Design review of a nanobody against a YdhG-like domain-containing protein

The starting design was a 121-residue nanobody (VHH) that used all three CDRs and part of its framework to sit on a YdhG-like domain-containing protein from Actinomycetota. All structures and binding effects described here were computed, and none was measured.

Target sequence: MVESTSTRISTDTRGQAALTAGMPSEVEATFNDWDEPMRGELLLLRDLILATAAETDGVGAITETLKWGEPAYLTSETRSGSTIRLAPTNAKSTHDYAMFFICSTNLVSDFRAQFGDTFTYEGDRAVLFTVGDTLPINELRECVRMALTYHQRSAGGR

Starting nanobody, numbered sequentially along the chain: QVQLQESGGGLVQPGGSLRLSCAASGRTSNIVLASWFRQAPGKEREFVAVAFVVTGRTFYADSVQGRFTVSRDDAKNTVYLQMNSLKPEDTAVYYCAIQARISSTRTKTYWGQGTQVTVSA

Computed backbone of the complex, before any changes:
């Protein structure tokens, strides 16, 4: 009975750990190392990635793991899409956290063309966010869908 | 394996309310999220609402925001969709979906069979 014997040492952290149940342990540890409110906002992005995968035909099971120490979401079974990573930005950034995309894709340029000022972008590799800002959820889910189906689309025309 | 059973659908007049239930059975540990979708005749299936286990957050399609509420009862492994102020355009088959982890790196989505909601004068 691990839960019953160890509960006295995890009052505050136990609540957060219980909220992260259902993810691989090394990914969970990474999220738990980030301070609030950053952690909560990055967990929102995780939730959007997993929900979008679930609702999108042809994506299949998502591999959740670490790439370069950052939570990463791969369509390993179907290979339908391109990898998405989540992390805080570095200390030089004017923004707080980001959703990262493979820079050799045209995903971020497509996001910019479709959504313009809805998001803030970094080059061809990231969509940037600030803690506390209201997220445009519907548009963000479309960005995620585009990434998760990146290899299903021919030449970008269909 | 997870099995899902929706209930609570039916015929209701505009402005009325219904509460849908989705009971999960089988291997229900490691549930990541629960969601509702709907499909009207001749239309593509569309997202309605989602509830996340880890964060407790809920999100809604614009068309139902403020009228529908998704909730969970973890002790009963059941997710609910409370639908208020129903409109004829809400008429559809409503599907429950649950995403659960099946291995250290894999997640699978399970779907219910659907329940009909009809809103007509």
């Amino acid at each position: 009975m691990v839960e019953s014997t160890s509960t006295r040492i995890s009052t505050d952290t136990r609540g957060q750990a219980a909220l992260t149940a259902g993810m691989p342990s090394e990914v969970e540890a990474t999220f738990n190392d980030w301070d609030e409110p950053m952690r909560g906002e990055l967990l929102l992005l995780r939730d959007l990635i997993l929900a979008t995968a679930a609702e999108t035909d042809g994506v299949g099971a998502i591999t959740e793991t670490l790439k370069w120490g950052e939570p990463a979401y791969l369509t390993s079974e179907t290979r339908s899409g391109s990898t998405i990573r989540l992390a805080p930005t570095n200390a030089k950034s004017t923004h707080d956290y980001a959703m990262f995309f493979i820079c050799s894709t045209n995903l971020v340029s497509d996001f910019r063309a479709q959504f313009g000022d809805t998001f803030t972008y970094e080059g061809d590799r990231a969509v940037l966010f600030t803690v506390g800002d209201t997220l445009p959820i519907n548009e963000l889910r479309e960005c995620v869908r585009m990434a998760l189906t990146y290899h299903q689309r021919s030449a970008g025309g269909r | 394996q997870v099995q899902l059973q929706e209930s609570g659908g039916g015929l209701v007049q505009p402005g009325g309310s219904l509460r849908l239930s989705c009971a999960a059975s089988g291997r229900t540990s490691n549930i990541v999220l629960a969601s509702w979708f709907r499909q009207a005749p001749g239309k593509e299936r569309e997202f309605v609402a989602v509830a996340f286990v880890v964060t407790g957050r809920t999100f809604y399609a614009d068309s139902v925001q403020g009228r529908f509420t998704v909730s969970r009862d973890d002790a009963k492994n059941t997710v609910y969709l409370q639908m208020n102020s129903l409109k004829p355009e809400d008429t559809a088959v409503y599907y429950c979906a649950i995403q659960a982890r099946i291995s250290s790196t894999r997640t699978k989505t399970y779907w219910g069979q659907g329940t009909q909601v009809t809103v007509s004068a």

Binder residues Leu33, Phe52, Thr55, Arg57, Phe59 and Gln99 lay along a helical target surface from Gly40 to Ala51. CDR3 reached the target's Gly22–Pro24 loop and the strand carrying Glu64, while the framework met target Glu55, Asp57, Asn138 and Arg141. Each variant was built on the template, the best design up to that point, and compared with it.

1. F59Y presumably made the binder inferior to the template. Phe59 in CDR2 had packed against target Leu44 and Ile137. The variant could not be placed reliably, so its contacts are unknown, but a hydroxyl may be costly to bury against such nonpolar neighbours.

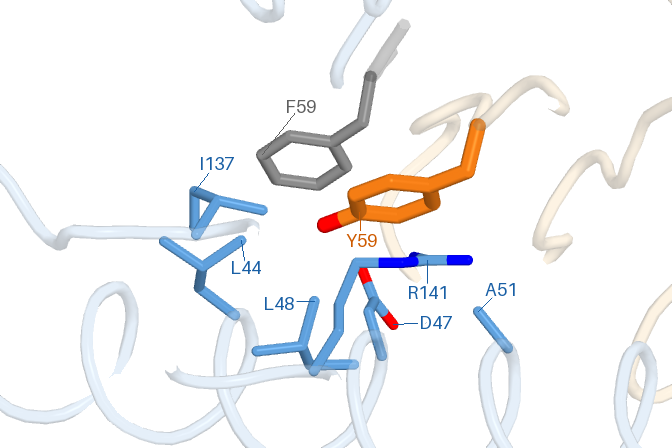
F59Y near target Leu44, Leu48 and Ile137, with the old side chain in gray, the new one in orange and target residues in blue. Throughout, dashed lines are the polar contacts of just the one model drawn; a bond that most other predictions lack is treated as absent in the text.

2. Once V54R was introduced, the nanobody became a weaker binder in the prediction. Val54 in CDR2 had only grazed target Leu19, Ala21, Leu43 and Arg46. No dependable pose emerged, though a positive charge plausibly suits neither the nonpolar residues nor the target arginine.

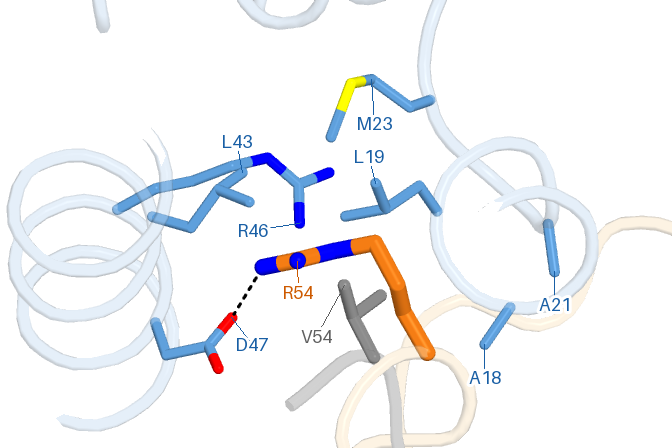
V54R among target Leu19, Ala21, Leu43 and Arg46.

3. Predicted binding was diminished by F52R. The CDR2 ring had rested on target Asp47 and Ala51. Arginine could in principle pair with the aspartate, but the binding mode became uncertain, suggesting that the ring's packing was worth more.

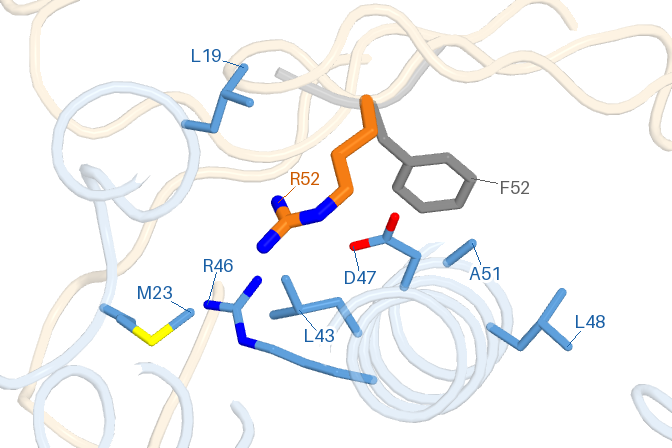
F52R overlaid on the template's pose, near target Asp47 and Ala51.

4. S104T lowered the computed affinity. Ser104 in CDR3 had just brushed target Pro24, and the variant had no well-defined placement. So faint a contact does not explain the loss.

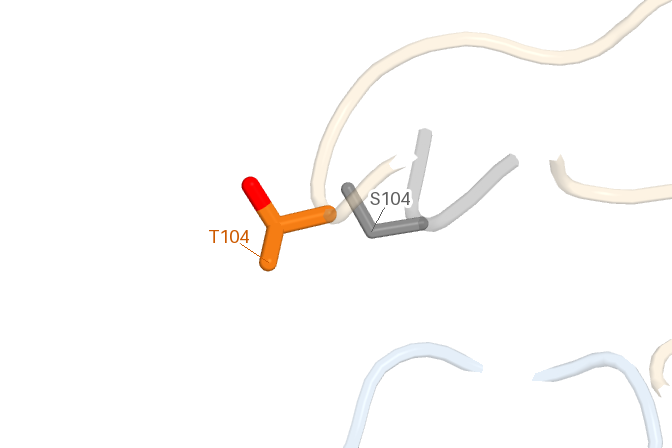
S104T, with no target residue close enough to be drawn.

5. V32K/R57G was predicted to leave the binder inferior to the template. Val32 in CDR1 had lightly touched target Gly22, Arg46 and Leu50, while Arg57 in CDR2 had hydrogen-bonded to the target's Gly40 backbone and packed on its Leu44. Adding a charge near target Arg46 or removing the binder's arginine could each have hurt. The pose was unresolved, and neither mutation was tried alone.

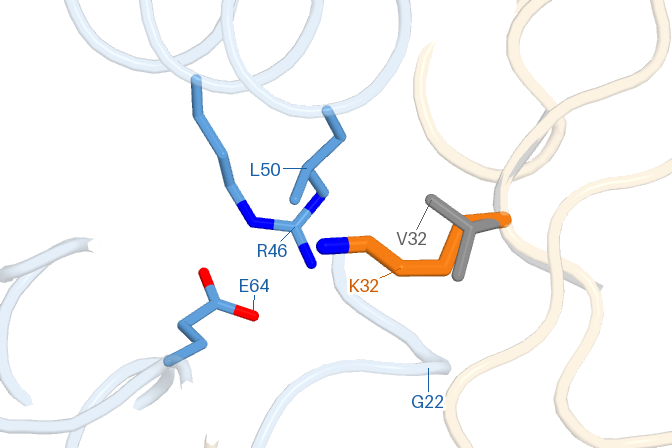
V32K overlaid on the template's pose, near target Gly22, Arg46 and Leu50.

6. With Q99K, the modelled binder became weaker. Gln99 in CDR3 had both packed on target Leu50 and hydrogen-bonded to its backbone. The variant's placement was doubtful, but a charged amine may be a poor substitute for a neutral amide beside a leucine.

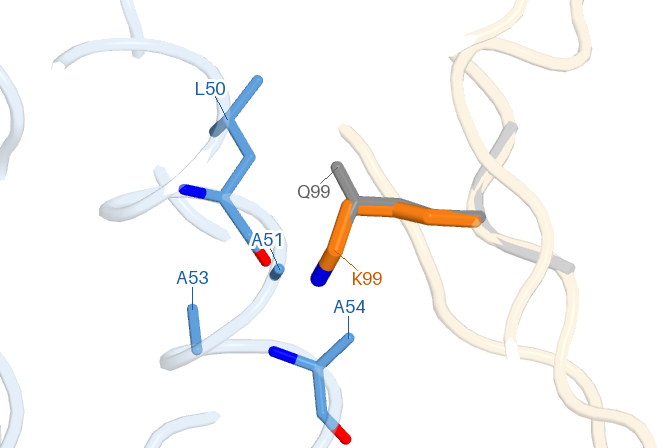
Q99K overlaid on the template's pose, near target Leu50, Ala51 and Ala54.

7. Predicted binding was essentially unaffected by L33F. Leu33 in CDR1 had packed on target Leu50 and Ala51, and phenylalanine kept both and reached target Ala54. This nonpolar patch apparently accepted a larger group without rewarding it, and the template kept leucine.

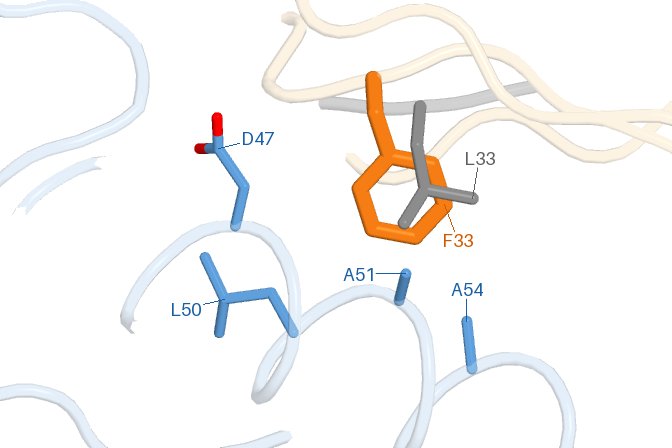
L33F against target Leu50, Ala51 and Ala54.

8. V54L raised the predicted affinity, and the variant became the template. Like valine, leucine made only light contacts, grazing target Met23 in place of Leu19 alongside Ala21, Leu43 and Arg46. Elsewhere, binder Phe59 gained packing on target Leu48, while binder Thr109 left target Ala54. A longer nonpolar side chain may have seated CDR2 better, although the contacts explain the gain only partly.

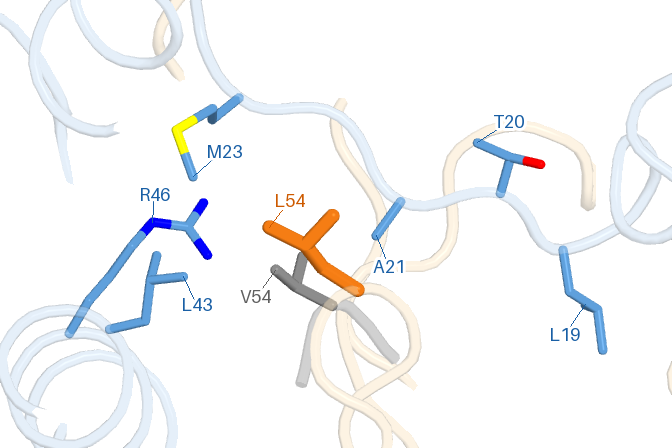
V54L among target Ala21, Met23, Leu43 and Arg46.

9. T55K presumably made the binder far inferior to the template. Thr55 in CDR2 had packed on target Leu43 and hydrogen-bonded to target Asp47. No trustworthy pose was found for lysine. Despite its complementary charge, it may have been too long to replace a compact hydrogen bond.

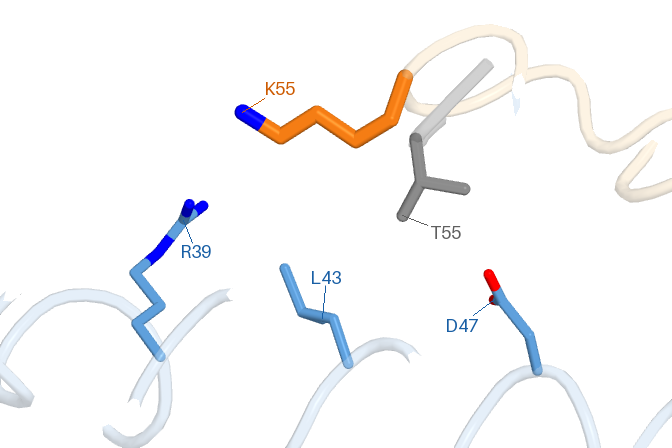
T55K overlaid on the template's pose, near target Arg39, Leu43 and Asp47.

10. Once V32L was introduced, the nanobody was expected to be a much weaker binder. Val32 had packed on target Ala21 in this template, and the variant could not be positioned with any certainty. Since leucine is also nonpolar, size or branching was the likelier problem, which would also fit the earlier lysine variant.

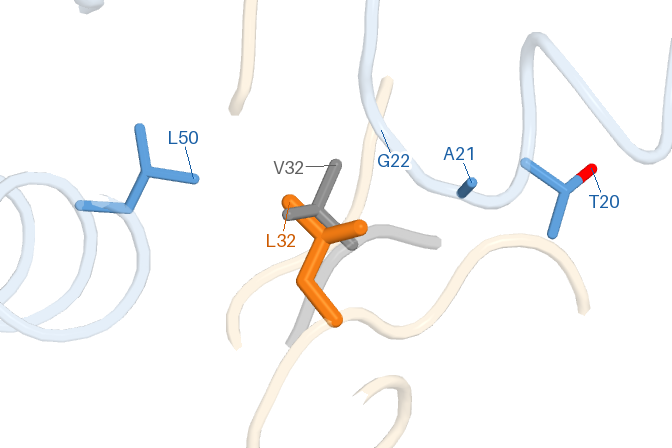
V32L near target Ala21, Gly22 and Leu50.

11. Computed binding was enhanced by S29T/R106T, and both mutations were carried forward. Ser29 in CDR1 had skimmed target Leu19 and Thr20, whereas Thr29 held no lasting contact. Arg106 in CDR3, originally salt-bridged to target Glu77, had only loose contacts in this template. Thr106 packed on target Ala61 and hydrogen-bonded to target Thr63, and as the pose shifted, binder Thr107 formed a backbone hydrogen bond with target Ile62. A short side chain may have let CDR3 lie closer to the strand, but neither mutation was isolated.

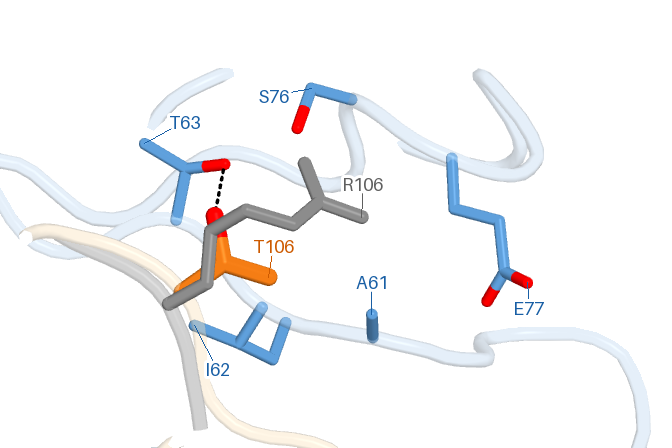
R106T near target Ala61, Ile62, Thr63 and Glu77.

12. R101Y raised the predicted affinity greatly and entered the template. Arg101 in CDR3 had packed on target Gly22 and Met23 and hydrogen-bonded to the latter's backbone. Tyrosine covered the target loop from Ala21 to Pro24 and hydrogen-bonded to target Arg46 and Glu64. The pose moved, bringing binder Asn30 onto target Gly22, Val32 from there onto target Leu50, and Phe47 onto target Arg141. Tyrosine probably suited the site because its ring packs broadly and its neutral hydroxyl can partner both charges, whereas arginine would be repelled by target Arg46.

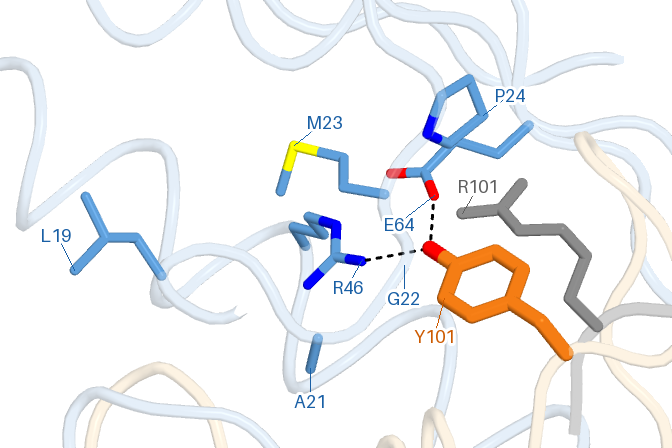
R101Y beside the target's Ala21–Pro24 loop, Arg46 and Glu64.

13. V53P was predicted to make the binder far inferior to the template. Val53 in CDR2 had scarcely reached target Thr5, and proline made no stable contact. The binder shifted, losing the packing of its Asn30 and Val32 and the hydrogen bond from its Asp62 to target Asn138. Proline restricts the backbone and lacks an amide hydrogen, so it may have distorted CDR2.

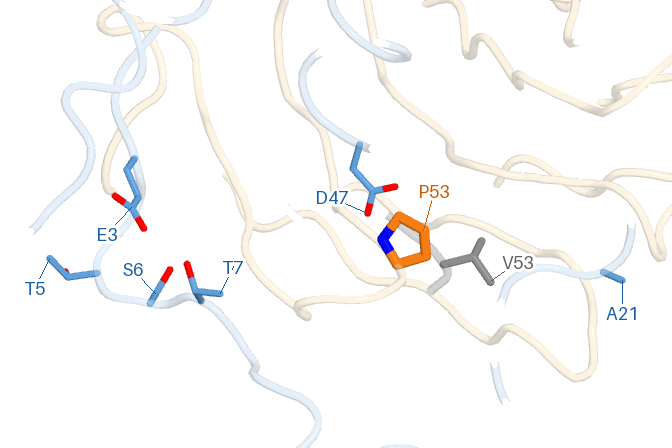
V53P near target Glu3, Thr5 and Thr7.

14. With Y101R/T106E, the nanobody became a weaker binder in the model. Arg101 kept only target Gly22 and a bond to the Met23 backbone, giving up tyrosine's hydrogen bonds to target Arg46 and Glu64. Glu106 packed on target Thr63 without threonine's hydrogen bond. In the altered pose, binder Val32 returned from target Leu50 to Gly22, and binder Asn30 and Asp62 lost their contacts. The result agreed with the earlier benefit of tyrosine, leaving glutamate's own effect unknown.

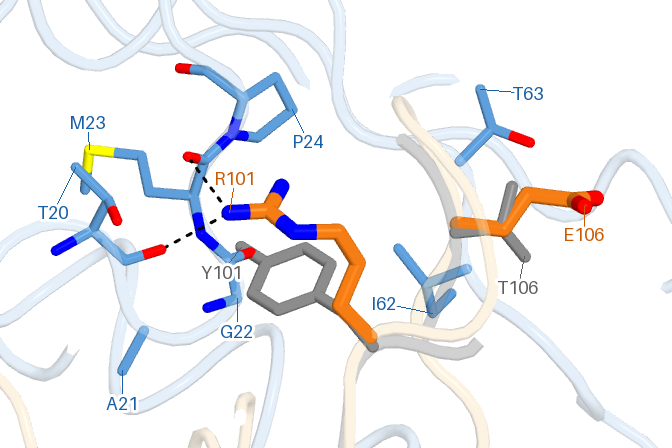
Y101R/T106E near the target's Gly22–Pro24 loop, Ile62 and Thr63.

15. Modelled binding was about unchanged by S104N, which was not kept. Serine and asparagine alike only skirted target Gly22 and Pro24, although a shift in pose brought binder Leu54 onto target Leu43. This CDR3 position seemed to contribute little directly.

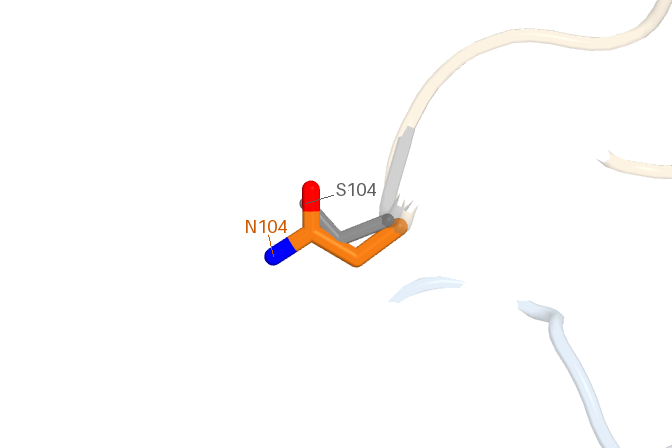
S104N, with no target residue near enough to be shown.

16. L54I left the predicted affinity about where it was, and leucine stayed. Leu54 had by now settled on target Thr20, while isoleucine packed on target Met23 in a shifted pose that took binder Phe59 off target Ile137. Either nonpolar side chain of this size apparently served.

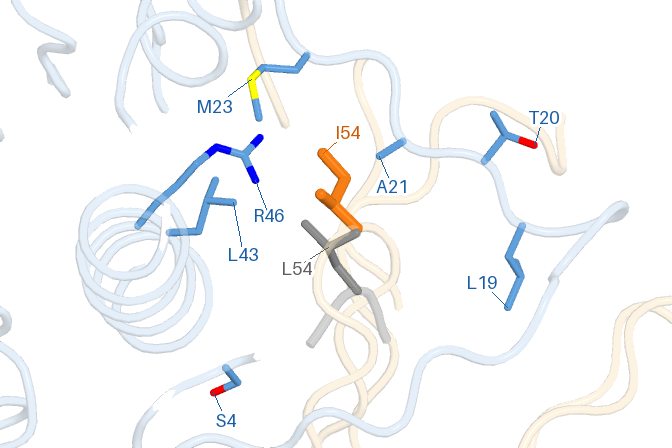
L54I among target Thr20, Met23 and Leu43.

17. L54N presumably made the binder far inferior to the template. Asparagine exchanged leucine's packing on target Thr20 for packing on target Leu19 and a hydrogen bond to its backbone. The pose changed, and binder Asn30 and Val32 came away from target Gly22 and Leu50. The new bond seemingly could not compensate for placing a polar group in a largely nonpolar site.

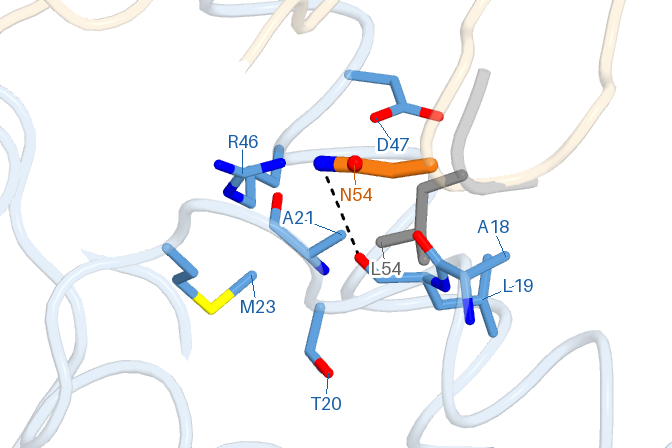
L54N near target Leu19, Thr20 and Met23.

18. Once T55L/T105I was introduced, the nanobody became a weaker predicted binder. Leu55 packed on target Leu43 but lost threonine's hydrogen bond and packing with target Asp47. Ile105 in CDR3 kept the packing on target Pro24 and the backbone bond to target Glu64, and also reached target Thr63. As the pose shifted, binder Leu54 gained target Leu43, while binder Arg57 lost its salt bridge to target Asp47. Depriving that aspartate of partners was a plausible cause, though the mutations were not separated.

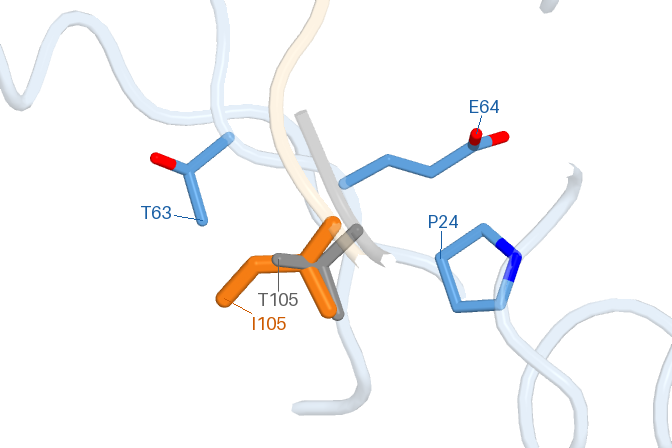
T105I near target Pro24, Thr63 and Glu64.

The best design was variant 12, which carried S29T/V54L/R101Y/R106T. It had a confidently modelled interface and was predicted to bind far better than the start.

Final sequence: QVQLQESGGGLVQPGGSLRLSCAASGRTTNIVLASWFRQAPGKEREFVAVAFVLTGRTFYADSVQGRFTVSRDDAKNTVYLQMNSLKPEDTAVYYCAIQAYISSTTTKTYWGQGTQVTVSA

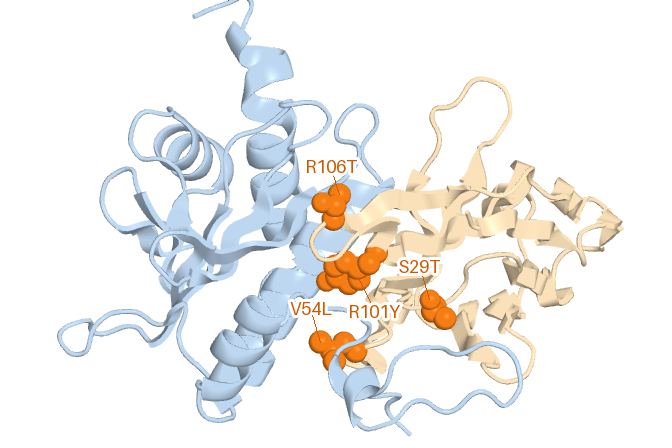
The whole final complex, with the target in pale blue, the binder in pale orange and the side chains that differ from the start as orange spheres.

Against this target, the predictions favored tyrosine at binder position 101, covering the target's Ala21–Pro24 loop and hydrogen-bonding to its Arg46 and Glu64. They favored leucine or isoleucine at 54, valine at 32 and 53, and phenylalanine at 52 and 59 against the helical surface. Leucine or phenylalanine served at 33, with Gln99 alongside on target Leu50. Target Asp47 appeared best served by binder Thr55 and Arg57 together. Along the target's Ile62–Glu64 strand, the preferred design used backbone bonds from binder Thr105 and Thr107 and the hydroxyl of Thr106, although Thr106 was only tested together with Thr29.

The predictions disfavored new positive charges at binder positions 52, 54, 55 and 99, even beside target Asp47. They also disfavored asparagine at 54, tyrosine at 59, a longer side chain at 32, proline at 53 and, for unclear reasons, threonine at 104.